Shaping a minibinder against bacterial adenylate kinase

The starting design is a 63-residue minibinder with three helices, lying across the surface of a bacterial adenylate kinase. Its structures and all binding effects described here are model predictions, not experimental findings.

Target sequence: MLNLVLFGPPGAGKGTQSEKLLEKYGLIHLSTGDILRGEMKAETELGLKAKSLIEAGNLVPDEVVIGMIDNKISENLNAKGFIFDGFPRTQAQAEALDKVLEEKGTGVSVMLSLEVAEEELVKRLLERGKYSGRADDANEETIKNRISVYNKETSVLVDYYSAQSKHVGIYGVGTIDEIFEKLSNAIDSIQVG

Starting design: SDEKERKYYEYAKELEEMAKEAGLEGIPMEKFAPVLSFLDDYADLVTEKDAKKMHKNYFKQFQ

Computed backbone of the complex, before any changes:
């Protein structure tokens, strides 16, 4: 089973690359955003719990998110593998994911991180955000804060997966196809000893 | 989505402003990562009213 953890800062094009990887490798996308939206729309027990927490002004705890992920994996045990998107974001979440996958007889194959210089990300996000009508300096500060949070979270996970020899950083500047080829080559290299 | 991205920036900017009003401008934004990361994934599922409540609830650990 091929299980990918895909990381990319805001503005790196992670969503586009995920779609191409899903198609090429026949993977199922496990996006925490999509899973939570689906659980809430379907009014499942976990979806109603998450809604109640949000309405009380609380974050959704890891045990709820991991439970939803575990259910999705269990529903798709015949899949060729998964791409995990938006999860994990902390070491505790990465450890929990490893345990869930181990119980299914599998594990994370590789954590792939798109690496893009902050200046390039700020430029891309300012262009995307122009339809918001906000002042550029106000948007730029918020964009830089978003990138700073991403960098803090990513450094912890790079350490976690590098300790298992499961991290590959990918230079995320170039055309969509050039970046996709780098990602594909990294994945194919894992399957060839 | 475009809606999630727009709401993220609205709620993140609001967090920055509310932190200043609460006397928390000296705290690095990385300390608010749990709220900001949640909004990064889920802003389209959160009303403005509940986002403000989330900010205030999260600020309590710094008081």
């Amino acid at each position: 089973m091929l299980n990918l953890v895909l990381f990319g800062p805001p503005g790196a094009g992670k969503g586009t690359q995920s779609e191409k990887l899903l198609e090429k490798y026949g993977l199922i996308h496990l996006s925490t955003g999509d899973i939570l939206r689906g659980e809430m729309k379907a009014e499942t027990e976990l979806g109603l719990k998450a809604k109640s927490l949000i309405e009380a002004g609380n974050l959704v705890p890891d045990e709820v998110v991991i439970g939803m992920i575990d259910n999705k994996i269990s529903e798709n045990l015949n899949a060729k593998g998964f791409i995990f998107d938006g999860f994990p974001r902390t070491q505790a979440q990465a450890e929990a994911l490893d345990k869930v996958l181990e119980e299914k007889g599998t594990g994370v194959s590789v954590m792939l991180s798109l690496e893009v210089a902050e200046e390039e990300l700020v430029k891309r996000l300012l262009e995307r955000g122009k339809y918001s009508g906000r002042a550029d300096d106000a948007n730029e500060e918020t964009i830089k804060n978003r990138i700073s949070v991403y960098n803090k979270e990513t450094s912890v996970l790079v350490d976690y997966y590098s300790a298992q020899s499961k991290h590959v950083g990918i230079y995320g500047v170039g055309t969509i196809d050039e970046i996709f080829e780098k990602l594909s080559n990294a994945i194919d290299s894992i399957q060839v000893g | 989505s475009d809606e999630k991205e727009r709401k993220y920036y609205e709620y993140a900017k609001e967090l920055e402003e509310m932190a200043k009003e609460a006397g928390l401008e000296g705290i690095p934004m990385e300390k608010f990562a749990p709220v900001l990361s949640f909004l990064d994934d889920y802003a389209d599922l959160v009303t403005e009213k509940d986002a403000k409540k989330m900010h205030k609830n999260y600020f309590k650990q710094f008081q």

Helix 1 rests against the target's T142, I143 and R146. Helix 2 runs through the middle of the interface, offering acidic side chains to the target's R37, R89 and R146 and a phenylalanine to its I54, L59 and V60. Helix 3 hydrogen-bonds to the target backbone from E55 to G57. Swaps always name binder residues, and each mutant is built on and compared with the best design so far, initially the starting design.

What does K4R/P34F do? It is predicted to weaken binding sharply, and the model cannot place the mutant reliably. The binder's K4 and P34 only graze the target's R37 and L59, respectively, so lost contacts explain little. Replacing proline with a bulky ring may disturb helix 2.

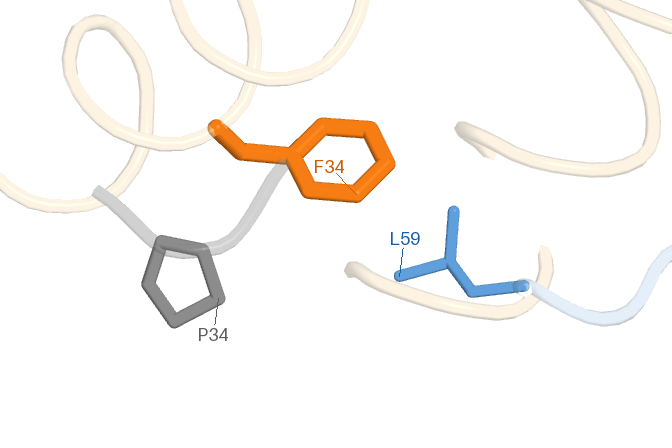
P34F beside the target's L59, with the old side chain gray, the new one orange and target residues blue. These views use one predicted model apiece and draw its polar contacts as dashes; the description keeps to bonds found in a majority of the models.

How does L36Q/D41N/D44Q/N57Q fare? Predicted binding falls steeply, with no trustworthy pose. The swaps neutralize the binder's D41 and D44, which form salt bridges with the target's R89 and R37. They also put a polar group where leucine meets the target's V149 and lengthen an asparagine that bonds to the target backbone. Any of these could contribute.

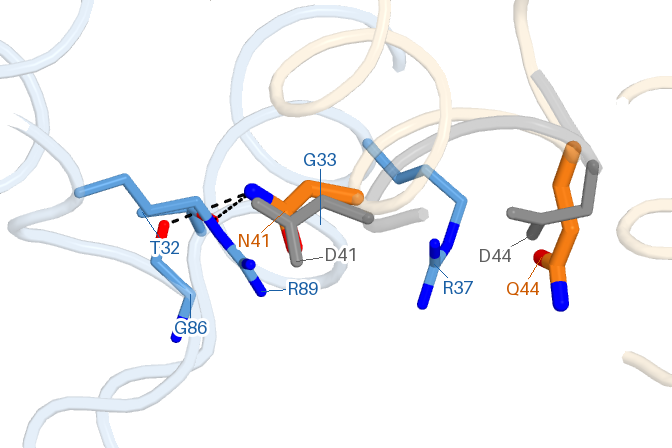
D41N and D44Q with the target's T32, G33, R37, G86 and R89.

What about Y8M/Y9F/D41E? This mutant is predicted to weaken binding and is set aside. In helix 1, M8 hardly reaches the target's R146, and F9 loses the tyrosine's contact and hydrogen bond with that arginine. The binder's E41 keeps the salt bridge to the target's R89 but comes near its D85, where like charges may repel.

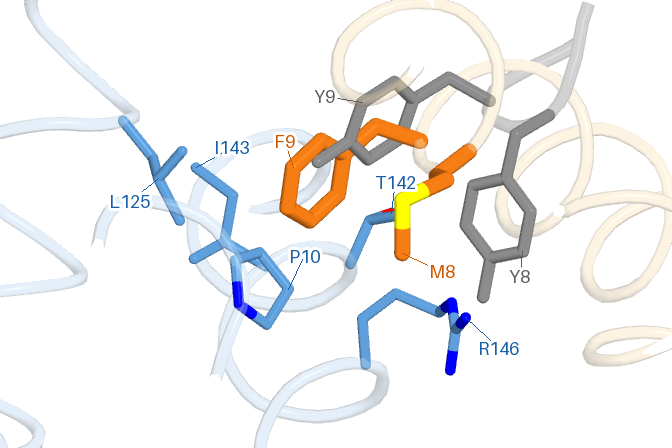
Y9F and Y8M with the target's P10, L125, T142, I143 and R146.

What follows from Y8F/K13R/Y42R/M54T? The model predicts much weaker binding and finds no convincing placement. The binder's Y42 normally lies against the target's T32, G33 and L36, and its M54 against the target's G57 and L59. A charged arginine and a short threonine may suit those largely nonpolar surfaces poorly, though the helix 1 swaps cannot be ruled out.

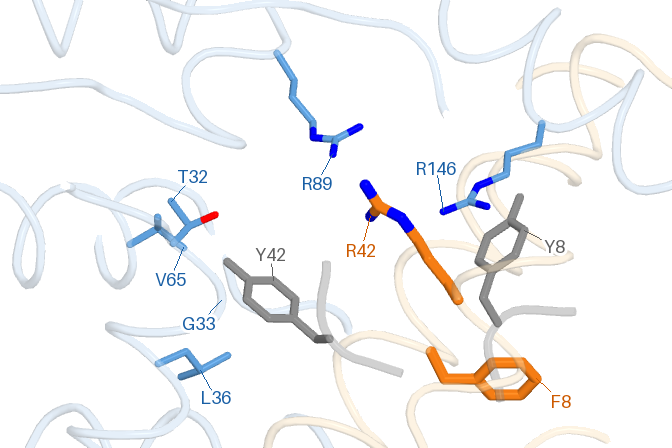
Y42R and Y8F, overlaid on the earlier pose, with the target's T32, G33, L36, V65, R89 and R146.

How does D40Q/D50Y compare? It is predicted to weaken binding greatly, leaving the pose uncertain. Glutamine lacks the charge with which the binder's D40 pairs with the target's R89 and R146, a plausible cost. Meanwhile, tyrosine adds considerable bulk to helix 3 beside the target's E55.

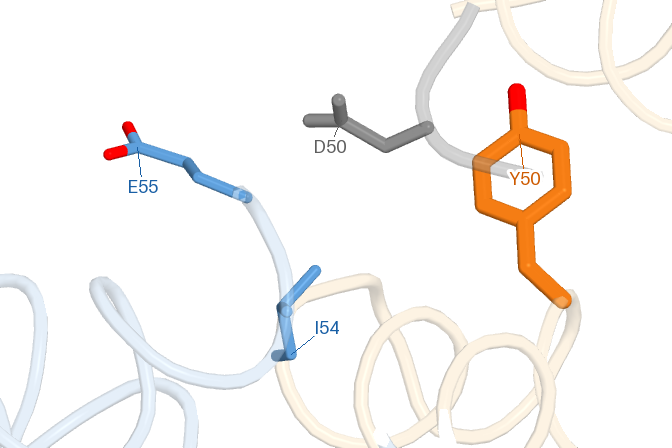
D50Y, overlaid on the earlier pose, with the target's I54 and E55.

What happens with E10K/D40E? The pair is predicted to strengthen binding and becomes the best design so far. The binder's E40 gives up the salt bridge to the target's R89 but keeps the one to R146 and now lies along that side chain. The binder's K10 only brushes the target's D137, yet its Y9 and K13 gain contact with that residue. Trading an acid for a base may help helix 1 approach this acidic loop.

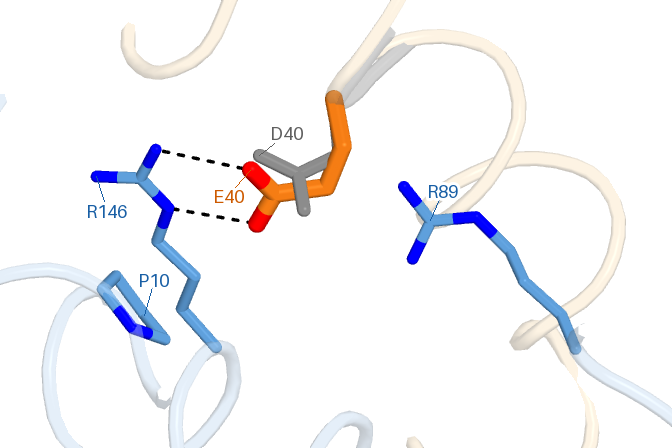
D40E with the target's P10, R89 and R146.

Where does A33Y/D41H/D50E lead? It too is predicted to strengthen binding, and it is carried forward. The binder's A33 scarcely reaches the target, whereas Y33 spreads over the target's S148, V149 and K152. The binder's H41 trades a salt bridge and a hydrogen bond for close contact with the target's G86 and R89. Its E50 reaches the target's I54, despite the like charge of E55 nearby. Broader surface contact may account for the gain.

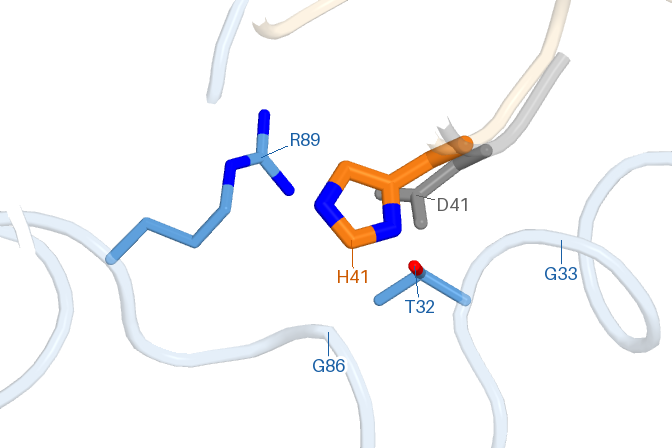
D41H with the target's T32, G33, G86 and R89.

What is the effect of E5R/P34V/S37I/Y42S? Binding is predicted to be far weaker, and no dependable pose emerges. E5R puts a positive charge where the binder pairs with the target's R128 and R146. S37I removes the hydroxyl that bonds to the target's R89 and E153, while Y42S strips away a well-seated ring. With the proline also gone, no single cause can be assigned.

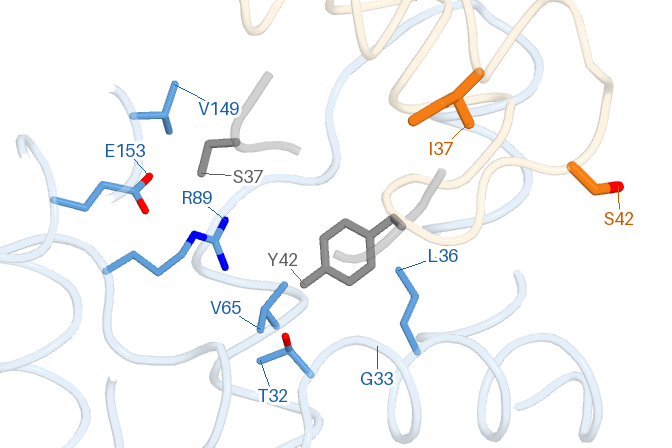
Y42S and S37I, overlaid on the earlier pose, with the target's T32, G33, L36, V65, R89, V149 and E153.

How does Y9F/K13R/E16L/V46I turn out? Predicted binding strengthens, making this the best design so far. The binder's R13 keeps a salt bridge to the target's D137 and adds a hydrogen bond to the backbone of D136. L16 replaces an acid near the target's E141 with a neutral contact, and I46 reaches the target's I54 more fully. F9 loses a hydrogen bond but retains the tyrosine's other contacts. Y9F and K13R each appeared in a weaker mutant earlier, a reminder that a group's outcome does not judge each member.

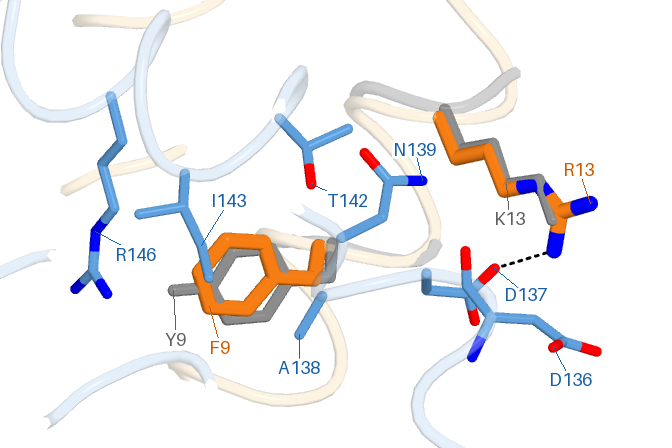
Y9F and K13R with the target's D136, D137, A138, N139, T142, I143 and R146.

What does L45K/E50W bring? It is predicted to weaken binding substantially and is dropped. The binder's K45 gains a salt bridge to the target's D34, but leaves the target's L36 and sits near the positive R37. W50 reaches the target's M40, while the binder's I46 loses touch with the target's I54. The new contacts apparently do not repay the lost nonpolar ones.

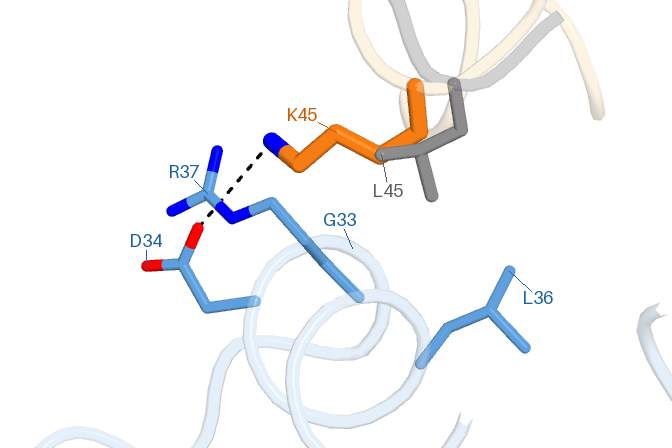
L45K with the target's G33, D34, L36 and R37.

And F38Y/E40N/Y42H? The prediction is a large loss of binding strength. Of the target's nonpolar I54, L59 and V60, the binder's Y38 holds only L59, perhaps because its hydroxyl fits poorly there. N40 offers the target's R146 a hydrogen bond in place of a salt bridge, and the smaller H42 no longer covers the target's G33.

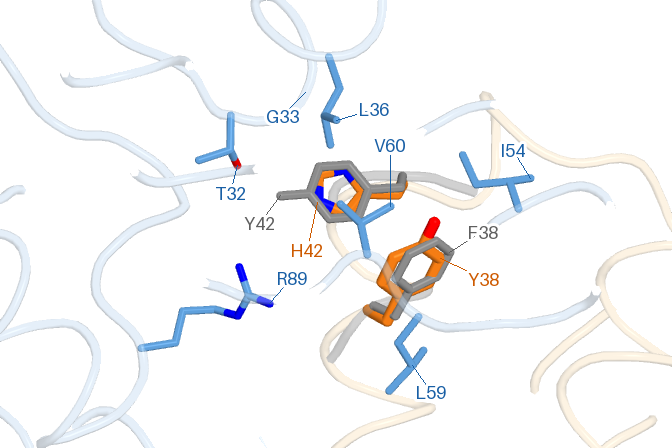
Y42H and F38Y with the target's T32, G33, L36, I54, L59, V60 and R89.

What comes of K10R/A12S/P34I? These swaps are predicted to weaken binding severely. The binder's R10 gains a salt bridge to the target's D137, and its S12 and I34 remain marginal contacts. Elsewhere, however, its F38 and I46 both lose the target's I54. That suggests an indirect shift, possibly from replacing the proline.

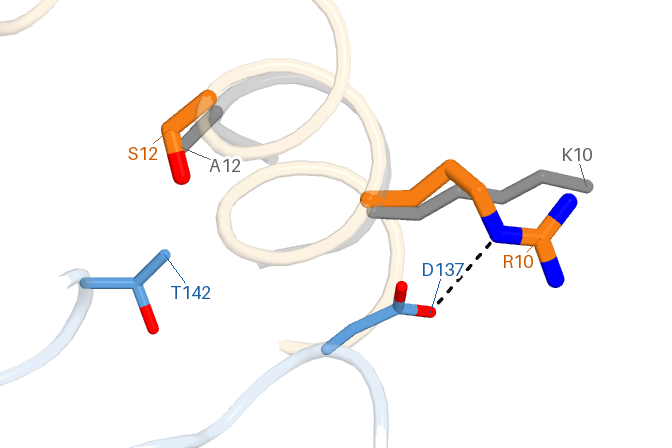
K10R and A12S with the target's D137 and T142.

How does H41Q/D44F perform? Modelled binding weakens, so the mutant is not kept. The binder's Q41 preserves the histidine's contacts and adds a hydrogen bond to the target's T32. F44, however, forfeits the salt bridge to the target's R37 and makes little contact in return, which seems the likelier cost. The binder's F38 also slips off the target's I54.

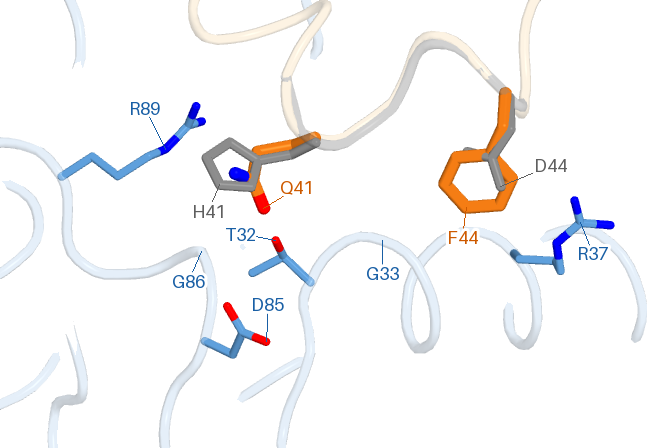
H41Q and D44F with the target's T32, G33, R37, D85, G86 and R89.

What does K10R/L36M change? It is predicted to weaken binding. The binder's R10 again pairs with the target's D137, and M36 touches the target's V149 as leucine does. The contacts do not explain this result.

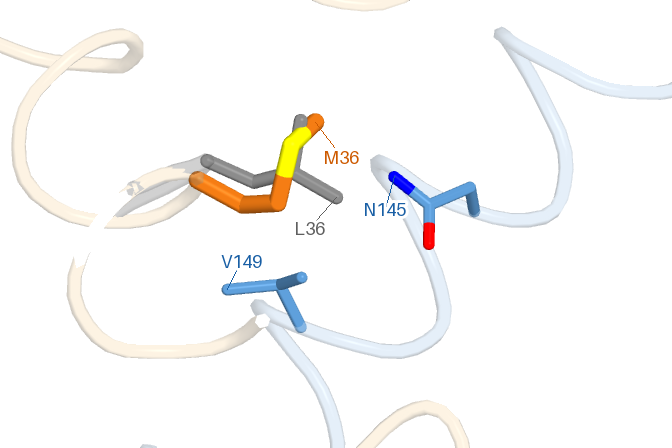
L36M with the target's N145 and V149.

What happens with Y33A/E50A? Predicted binding drops heavily. The binder's A33 keeps the target's V149 but loses S148 and K152, while A50 only skims the target's I54 and E55. The binder's I46 loses the target's I54 too. Although a like-charge pairing is removed, the lost surface seems to matter more.

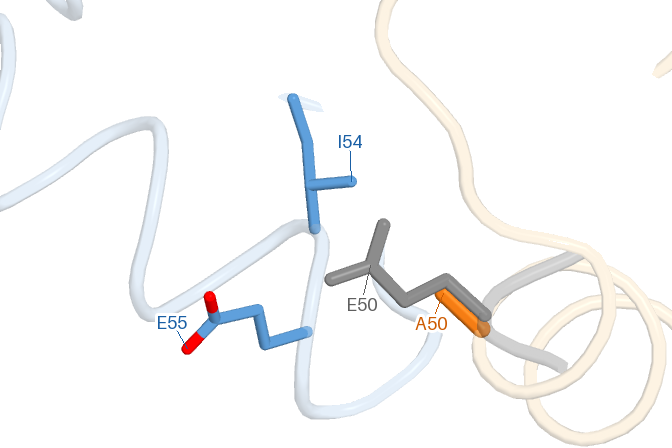
E50A with the target's I54 and E55.

How does Y8W/Y33I do? It is predicted to weaken binding and is not adopted. The binder's W8 adds contact with the target's T142, and I33 exchanges the target's S148 for E153, while the binder's L16 leaves the target's E141. These mixed changes give no clear cause.

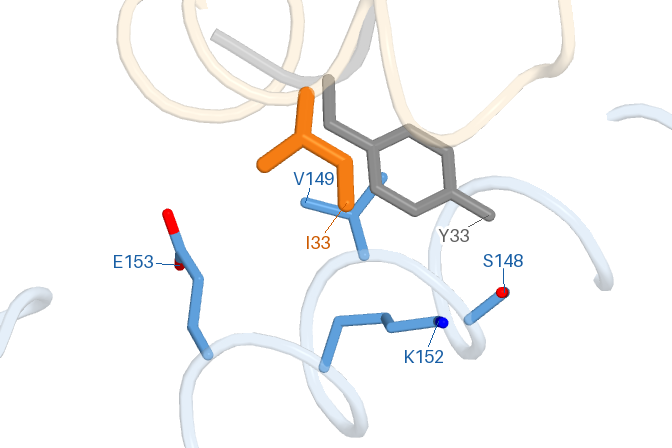
Y33I with the target's S148, V149, K152 and E153.

The best design overall carries Y9F/E10K/K13R/E16L/A33Y/D40E/D41H/V46I/D50E. It is predicted to bind far more strongly than the starting design, with a confidently modelled interface.

Final design: SDEKERKYFKYARELLEMAKEAGLEGIPMEKFYPVLSFLEHYADLITEKEAKKMHKNYFKQFQ

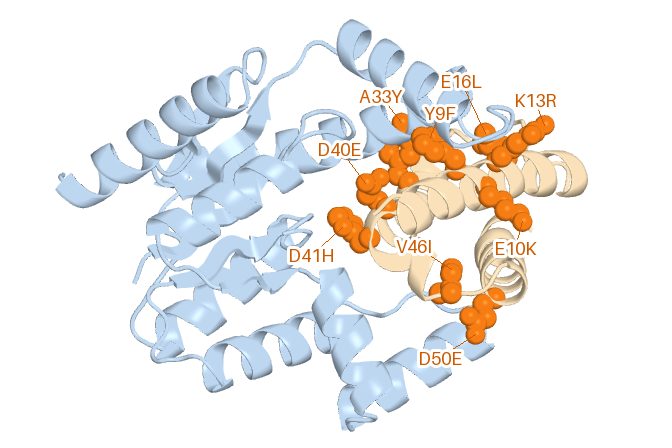
The final complex, with the target pale blue, the binder pale orange and side chains that differ from the start as orange spheres.

Because the swaps came in groups, the preferences at individual positions are inferences. The predictions favor acids at binder positions 5, 40 and 44, facing the target's R128, R146 and R37, and a base at 13, facing its D136 and D137. They favor aromatic rings at binder positions 8, 9, 33, 38 and 42, with histidine at 41, and nonpolar side chains at 16, 36, 45, 46 and 54. The binder's S37 and N57 supply hydrogen bonds, and its E50 offers useful reach.

The predictions argue against neutralizing the arginine-facing acids, shrinking the binder's Y33 or Y42, adding polar groups at its 38 or 45, or replacing its P34. Above all, they favor keeping the binder settled against the target's I54 and L59, even over gaining another salt bridge.